Nanobody design review: an HxlR family transcriptional regulator

The target is a bacterial DNA-binding transcriptional regulator of the HxlR family: MAKDIRSRIEIEQINCEKELTLALIGGKWKLIILWHLGIEGTQRFSELKKLIPHITQKILTNQLRELEEDQLVERTVYPVVPPKVEYKLTEYGQSLTPILRMMYDWGKNYGEQVLGKVPGENQPADNVTDEDDSESA

The starting nanobody, numbered like the target straight along the chain shown: QVQLQESGGGLVQAGGSLRLSCAASGSVARELWPGWYRQAPGKLRELVAAITNKGNIYYADSVKGRFTISRDNAKNTVYLQMNSLKAEDTAVYYCNAFYYSSGRFYDYWGQGTQVTVSS

Structure prediction before any mutation:
């Protein structure tokens, strides 16, 4: 018998496996959160907020709740003062790690082969100048 | 900057064991998320095992129960113990580590070490 798990996902409205994957991990923030948990391991809320500086606290809370409901992330509360709350990938969430690494590798290769550069410091050409007055940097 | 130095590859008979080592140098070693990839001729590079700074471990299904990743924090060295080796384990094994800075990931690779499993 399948477990009686309250699911955020309405499986009968999903037509194929790719749609299911997108429903579970699609969107701007879930892949980034899953990446940090997969690569860096168990994190507190404040640590995730520091790792993803442009995410708001409300959005991070909601994204973590959905990931927990989908059983990709496990939330643990430790009985200390103040309470310590940690997040980590579940065993099933951990199975996403090679997929996320392949996405990273694919993006790096696309940058090199198609764009002639990769994101980051390995491309000192046009974008190394510091005349950017943006605070977003 | 980060430098990764691999050792321990070689020729081994099927059923045998090898232990790979990856020594990281530089002040950023504690922020690395070391892992092992392998690439056989004509195949895509695949993730074999990885360990986080918090001790969470990943293994590819093809190596579970046979390979063990471990870390010696005092030496900034990551090991891959490979037991019950099979011909399909023949590949160049690469050590990889990630560094996170300014909202971006950077990865570093060793030069690779050949593992050849003969019958």
């Amino acid at each position: 018998m399948a477990k009686d798990i309250r699911s955020r996902i309405e499986i009968e409205q999903i037509n194929c496996e790719k749609e299911l994957t997108l429903a579970l991990i699609g969107g701007k923030w879930k892949l980034i959160i899953l990446w940090h948990l997969g690569i860096e391991g168990t994190q507190r809320f404040s640590e995730l907020k520091k790792l993803i500086p442009h995410i708001t606290q409300k959005i991070l809370t909601n994204q973590l709740r959905e990931l927990e409901e989908d059983q990709l992330v496990e939330r643990t509360v430790y009985p200390v003062v103040p309470p310590k709350v940690e997040y980590k990938l579940t065993e099933y969430g951990q199975s996403l790690t090679p997929i996320l690494r392949m996405m990273y590798d694919w993006g790096k290769n696309y940058g090199e082969q198609v764009l002639g550069k990769v994101p980051g410091e390995n491309q000192p050409a046009d974008n190394v100048t510091d005349e950017d007055d943006s605070e977003s940097a | 900057q980060v430098q990764l130095q691999e050792s321990g590859g070689g020729l081994v008979q099927a059923g045998g064991s090898l232990r790979l080592s990856c020594a990281a140098s530089g002040s950023v070693a504690r922020e690395l998320w070391p892992g092992w990839y392998r690439q056989a001729p004509g195949k895509l590079r695949e993730l074999v095992a990885a360990i986080t700074n918090k001790g969470n471990i990943y293994y590819a299904d093809s190596v579970k129960g046979r390979f063990t990743i471990s870390r010696d924090n005092a030496k900034n060295t990551v090991y891959l113990q490979m037991n019950s080796l099979k011909a399909e384990d023949t590949a160049v094994y690469y050590c990889n580590a990630f560094y996170y800075s300014s909202g971006r990931f950077y990865d570093y690779w060793g030069q690779g070490t050949q593992v050849t499993v003969s019958s």

Every structure and every binding outcome described here was computed, not measured.

Round 1 makes the mutation F98G in the binder's CDR3. Phe98 packs against four target residues, Trp35, Ile39, Arg101 and Tyr104, so it sits among both aromatic and aliphatic surface. F98G appears to impair predicted binding to the target, and by a large margin, so the starting design remains the running best. The model no longer settles on a reliable placement for the binder, and there are no new contacts to read. The likely reason is simple: glycine has no side chain to fill the space the phenyl ring occupied.

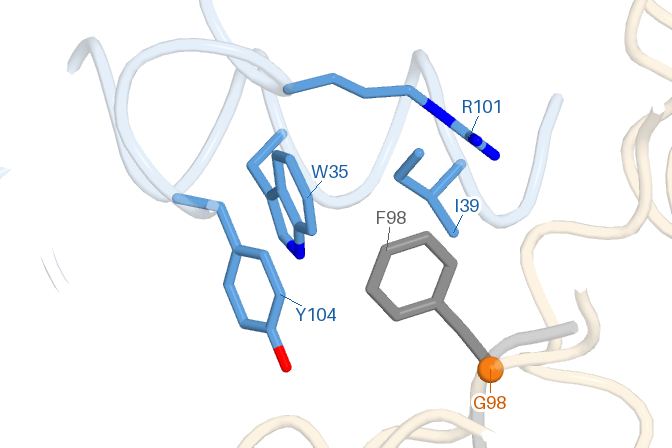
F98G laid onto the earlier design's pose, with the old side chain gray, the new residue orange and target residues Trp35, Ile39, Arg101 and Tyr104 blue. Throughout, dashed lines are the polar contacts of just the one model drawn; the description keeps to bonds found in a majority of the models.

Round 2 turns to CDR2 with Y58V. Tyr58 of the binder lies against the target's Pro98. After Y58V, the binder will show, by prediction, a large loss in affinity relative to the running best, and the mutation is dropped. Again the model finds no dependable pose. Valine is smaller and has no aromatic ring, so it probably offers the proline too little surface.

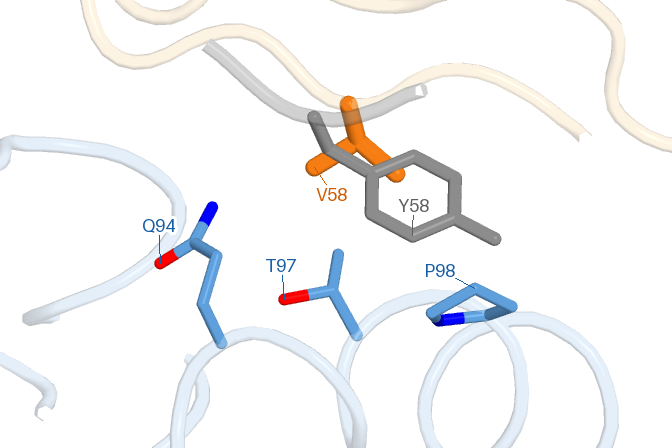
Y58V in close-up, with target residues Gln94, Thr97 and Pro98.

Round 3 tests F105Y in CDR3, a change that adds one hydroxyl group. Phe105 packs on the target's Trp35, His36 and Ile39. F105Y, when placed in the running best, favorably shifts predicted binding to the target, and it is carried forward. Tyr105 keeps all three packing contacts and its side chain adds hydrogen bonds to His36 and Glu40 of the target, while its backbone hydrogen-bonds to the target's Tyr104. Some contacts go elsewhere: the binder's Thr52 leaves Ile39, and its Tyr100 gives up both His36 and a hydrogen bond to the backbone of Leu51. The added polar contacts plausibly outweigh those losses.

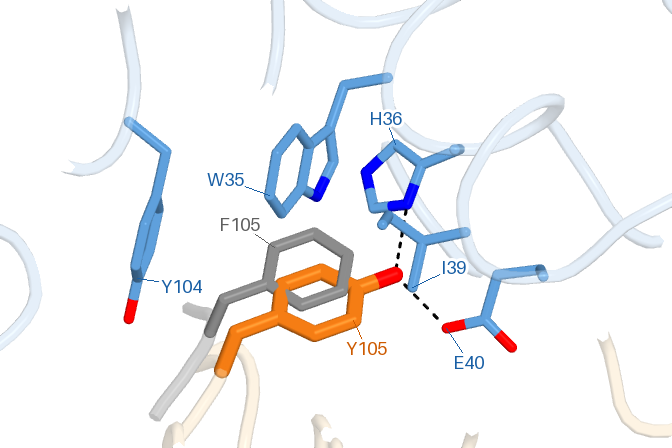
F105Y in close-up, with target residues Trp35, His36, Ile39, Glu40 and Tyr104.

Round 4 places a large aromatic in CDR2 with N56W. The side chain of Asn56 hydrogen-bonds to the target's Thr42, at both its backbone and its side chain. In silico, N56W should lower affinity for the target, so Asn56 stays. The pose shifts, and Trp56 packs on Gly38, Gly41 and Gln94 of the target instead. Tyr100 recovers its hydrogen bond to the backbone of Leu51, but the binder's Leu47 loses Pro98 and Tyr58 loses Thr97. A bulky, mostly apolar side chain seems a poor trade for a small polar one that was bonded to Thr42.

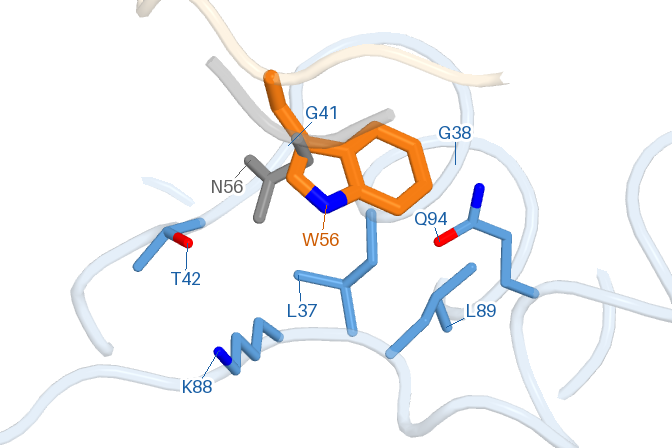
N56W in close-up, with target residues including Gly38, Gly41, Thr42 and Gln94.

Round 5 returns to position 98 with F98L. As before, Phe98 rests on the target's Trp35, Ile39, Arg101 and Tyr104. F98L appears to impair predicted binding to the target, and phenylalanine is kept. Leu98 still reaches Trp35, Ile39 and Tyr104 but not Arg101, and the pose shifts. The binder's Tyr105 now packs on Tyr104, while its Asp107 loses a hydrogen bond to that same residue. Leucine is greasy enough but smaller and not aromatic, which may be why it falls short here.

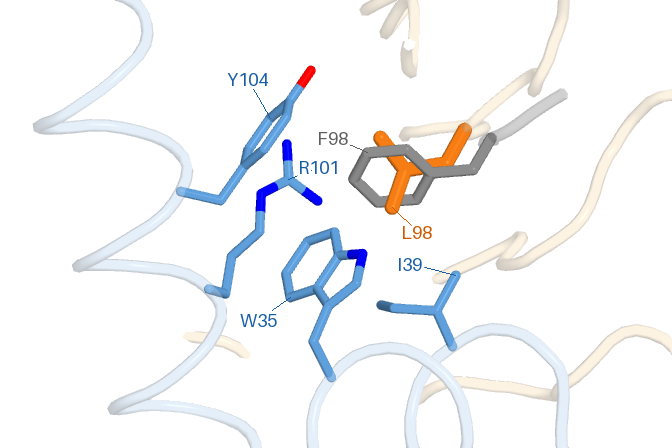
F98L in close-up, with target residues Trp35, Ile39, Arg101 and Tyr104.

Round 6 makes Y106V, also in CDR3. Tyr106 has only marginal contact with the target's Tyr104. After Y106V, the binder will show a predicted loss in affinity relative to the running best, and the mutation is not kept. Val106 has the same marginal contact with Tyr104 and nothing else at the interface changes, so the contacts do not explain the result. An effect on the shape of the loop itself is possible, but nothing here shows it.

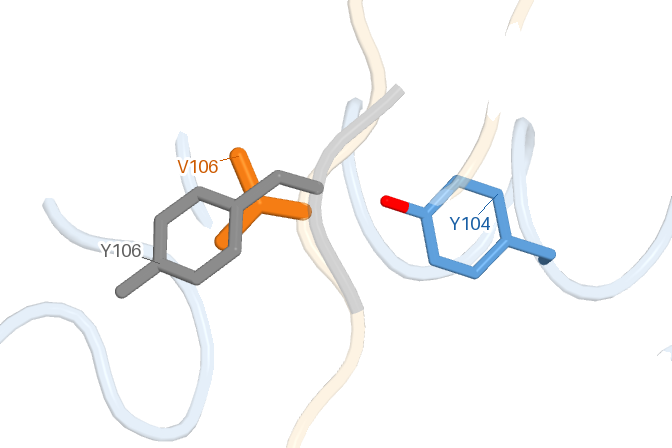
Y106V in close-up, with target residue Tyr104.

Round 7 tries a larger aromatic at position 98 with F98W, again replacing the ring that touches Trp35, Ile39, Arg101 and Tyr104 of the target. F98W, when placed in the running best, unfavorably shifts predicted binding to the target, so Phe98 stays. Trp98 keeps all four contacts. Thr52 regains Ile39 and the backbone of Lys54 gains a hydrogen bond to the backbone of Glu40, while Leu47 loses Pro98. With so much preserved, the contacts give only a weak explanation; tryptophan may simply be too big for the space.

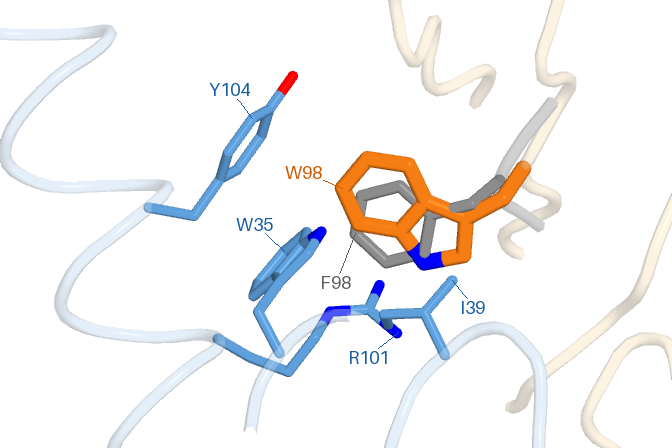
F98W in close-up, with target residues Trp35, Ile39, Arg101 and Tyr104.

Round 8 makes Y58F in CDR2, removing only a hydroxyl. In the running best, Tyr58 packs on Gln94, Thr97 and Pro98 of the target. In silico, Y58F should lower affinity for the target, and tyrosine is retained. The pose shifts and Phe58 keeps only Pro98. Since the ring is still there, the hydroxyl probably helps tyrosine suit this partly polar patch, although no hydrogen bond from it is seen.

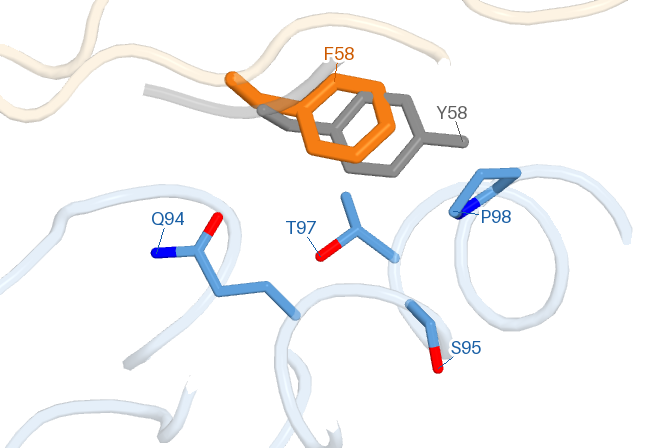
Y58F in close-up, with target residues Gln94, Ser95, Thr97 and Pro98.

Round 9 strips a CDR2 side chain with K54G. Lys54 packs on the target's Gly41, and its side chain hydrogen-bonds to the backbone of Thr42. K54G appears to impair predicted binding to the target, again by a large margin, and it is set aside. No trustworthy pose comes back. Glycine has neither the length nor the charged group to replace what lysine does here.

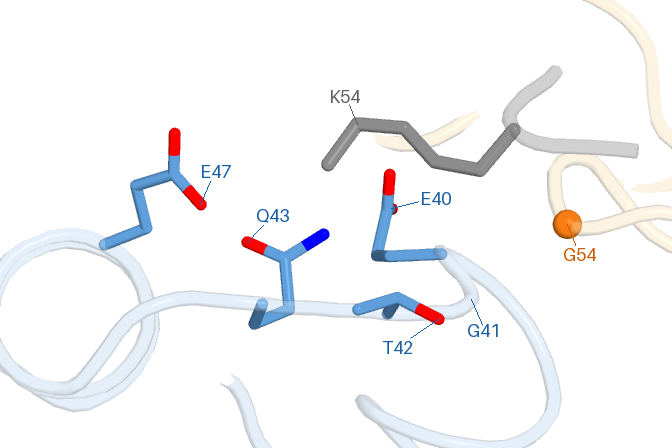
K54G in close-up, with target residues Glu40, Gly41, Thr42, Gln43 and Glu47.

Round 10 makes Y105L in CDR3. Tyr105 packs on the target's Trp35, His36 and Ile39, its side chain hydrogen-bonds to His36 and Glu40, and its backbone hydrogen-bonds to Tyr104. After Y105L, the binder will show a large predicted loss in affinity relative to the running best, so Tyr105 remains. The model gives no clear placement. Leucine's side chain cannot form hydrogen bonds, and in this design that loss is the likeliest cause.

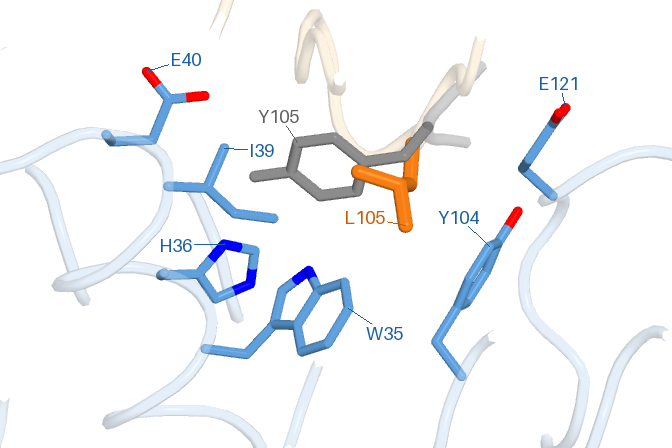
Y105L in close-up, with target residues including Trp35, His36, Ile39, Glu40 and Tyr104.

Round 11 puts a negative charge in CDR2 with Y58E, where Tyr58 packs on Gln94, Thr97 and Pro98 of the target. Y58E, when placed in the running best, unfavorably shifts predicted binding to the target, and it is rejected. The pose moves and Glu58 touches only Pro98. The binder's Asn53 picks up Gly41, but Leu47 loses Pro98 and Lys54 loses its hydrogen bond to the backbone of Thr42. A charged, non-aromatic side chain is probably a poor partner for proline.

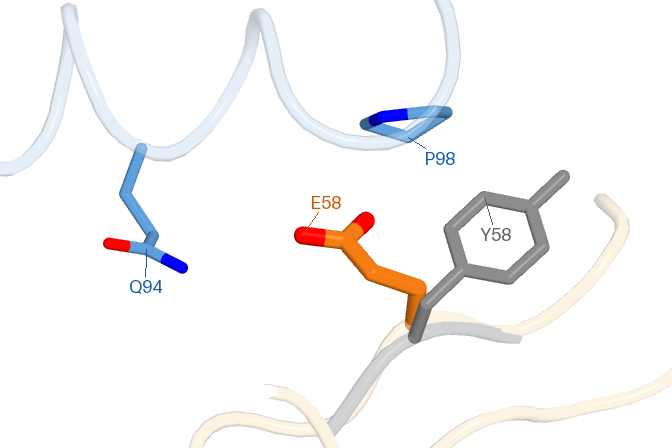
Y58E in close-up, the old binder laid onto the new pose, with target residues Gln94 and Pro98.

Round 12 swaps charge for a flexible apolar chain in CDR3 with R104M. Arg104 packs on the target's Gly120. In silico, R104M should lower affinity for the target, and arginine stays. Met104 packs on Pro124 instead, and Tyr105 even gains a hydrogen bond to Trp35. These contacts do not account for the decline.

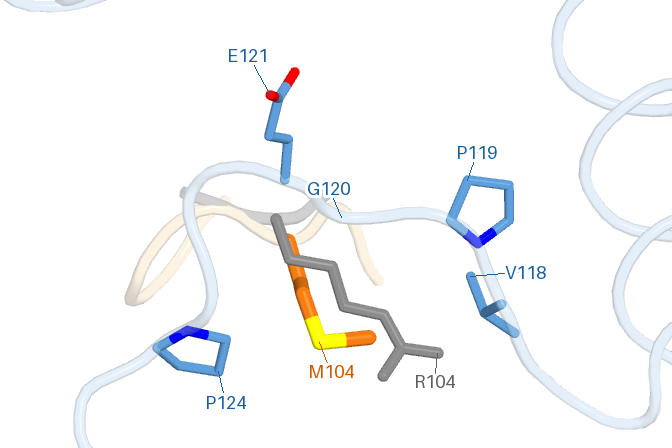
R104M in close-up, with target residues Val118, Pro119, Gly120, Glu121 and Pro124.

Round 13 makes Y100R in CDR3. In the running best, Tyr100 only grazes the target's Leu51. Y100R appears to improve predicted binding to the target, and it joins F105Y in the running best. Arg100 packs on Glu40 and Leu51 and forms a salt bridge with Glu40. Pairing a positive side chain with an acidic target residue is the natural explanation.

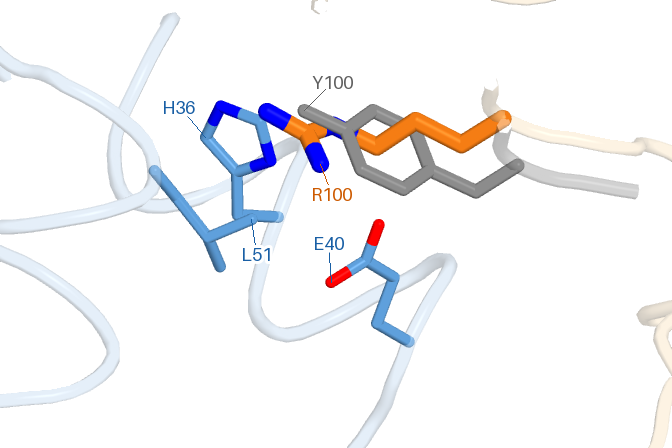
Y100R in close-up, with target residues His36, Glu40 and Leu51.

Round 14 keeps the charge at position 54 but changes its carrier, with K54R. Here the Lys54 side chain hydrogen-bonds to the backbone of the target's Thr42. After K54R, the binder will show a predicted loss in affinity relative to the running best, and lysine is kept. Arg54 holds that hydrogen bond, packs on Gly41 and adds a salt bridge with Glu47, while the binder's Arg45 loses its salt bridge with Asp105. On contacts alone this looks no worse, so the result is left unexplained.

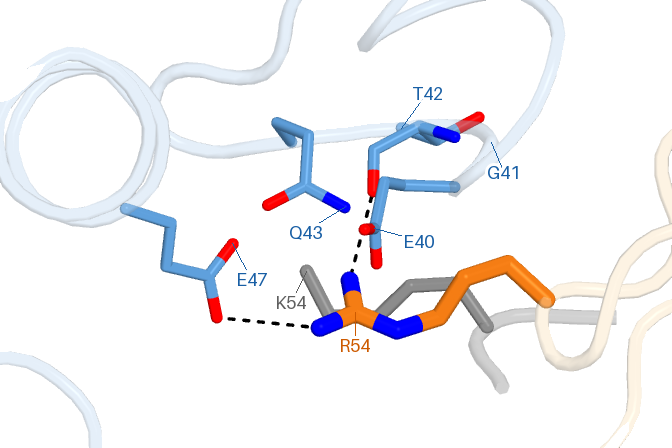
K54R in close-up, with target residues Glu40, Gly41, Thr42, Gln43 and Glu47.

Round 15 repeats Y105L, now with Arg100 in place. Tyr105 still packs on Trp35, His36 and Ile39 of the target and hydrogen-bonds to His36, Glu40 and, through its backbone, Tyr104. Y105L, when placed in the running best, favorably shifts predicted binding to the target, and it is carried forward. Leu105 packs on Ile39 and Tyr104. In the binder's CDR1, Leu32 gains Ile39, and Trp33 gains Trp35 and a hydrogen bond to the backbone of Gly38. Lost are Arg45's salt bridge with Asp105, Phe98's contact with Arg101 and Arg100's with Leu51. Arg100 still pairs with Glu40, which may make tyrosine's hydrogen bond there dispensable.

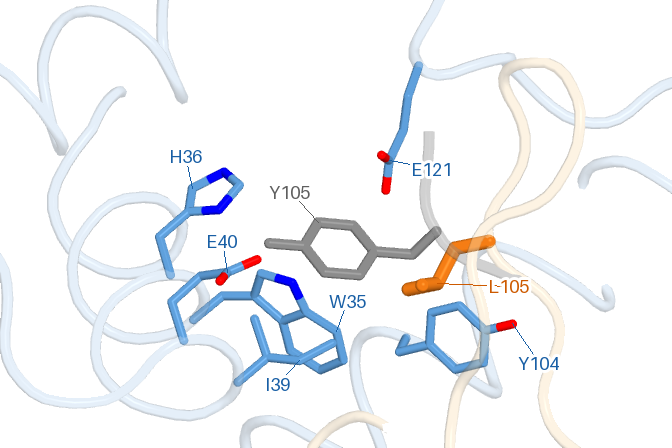
Y105L in close-up, with target residues including Trp35, His36, Ile39, Glu40 and Tyr104.

The overall best is this last design, which differs from the start by Y100R and by leucine in place of phenylalanine at 105, and is predicted to bind far better than the start: QVQLQESGGGLVQAGGSLRLSCAASGSVARELWPGWYRQAPGKLRELVAAITNKGNIYYADSVKGRFTISRDNAKNTVYLQMNSLKAEDTAVYYCNAFYRSSGRLYDYWGQGTQVTVSS

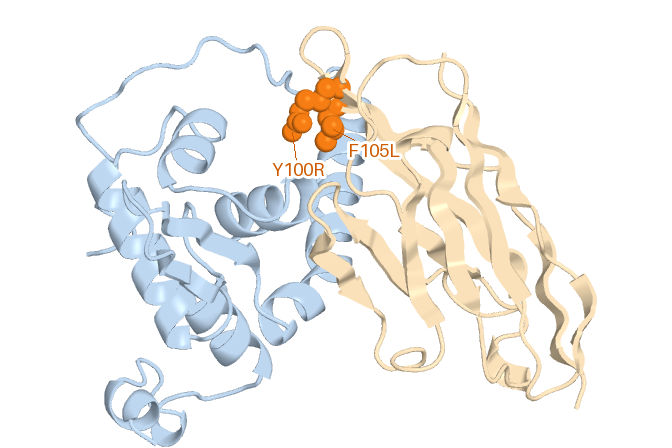
The whole final complex, target pale blue and binder pale orange, with the side chains that differ from the start shown as orange spheres.

What the predictions favor on this target is an apolar and aromatic core ringed by specific polar contacts. At 98, they favor phenylalanine against Trp35, Ile39 and Tyr104; glycine, leucine and tryptophan all do worse. At 58, they favor tyrosine beside Thr97 and Pro98, and disfavor valine, phenylalanine and glutamate. At 56, a small polar side chain that can bond to Thr42 is preferred to tryptophan. At 54, lysine is preferred: removing the side chain is very costly, and even arginine does worse. At 100, a positive charge facing Glu40 helps.

Position 105 depends on its surroundings. Tyrosine beats phenylalanine when Tyr100 is present, and leucine beats tyrosine only once Arg100 is there, so these two positions are best chosen together. Arg104 and Tyr106 are also worth keeping, though the reason is unclear. Trp33, Tyr37, Asn96 and Asp107 contact the target in the final model, reaching Arg101, Tyr104 or Lys108 among others, but none was varied, so their importance is untested. Above all, the predictions advise against emptying the central positions, putting an acid against Pro98, or assuming that more contacts will mean tighter binding.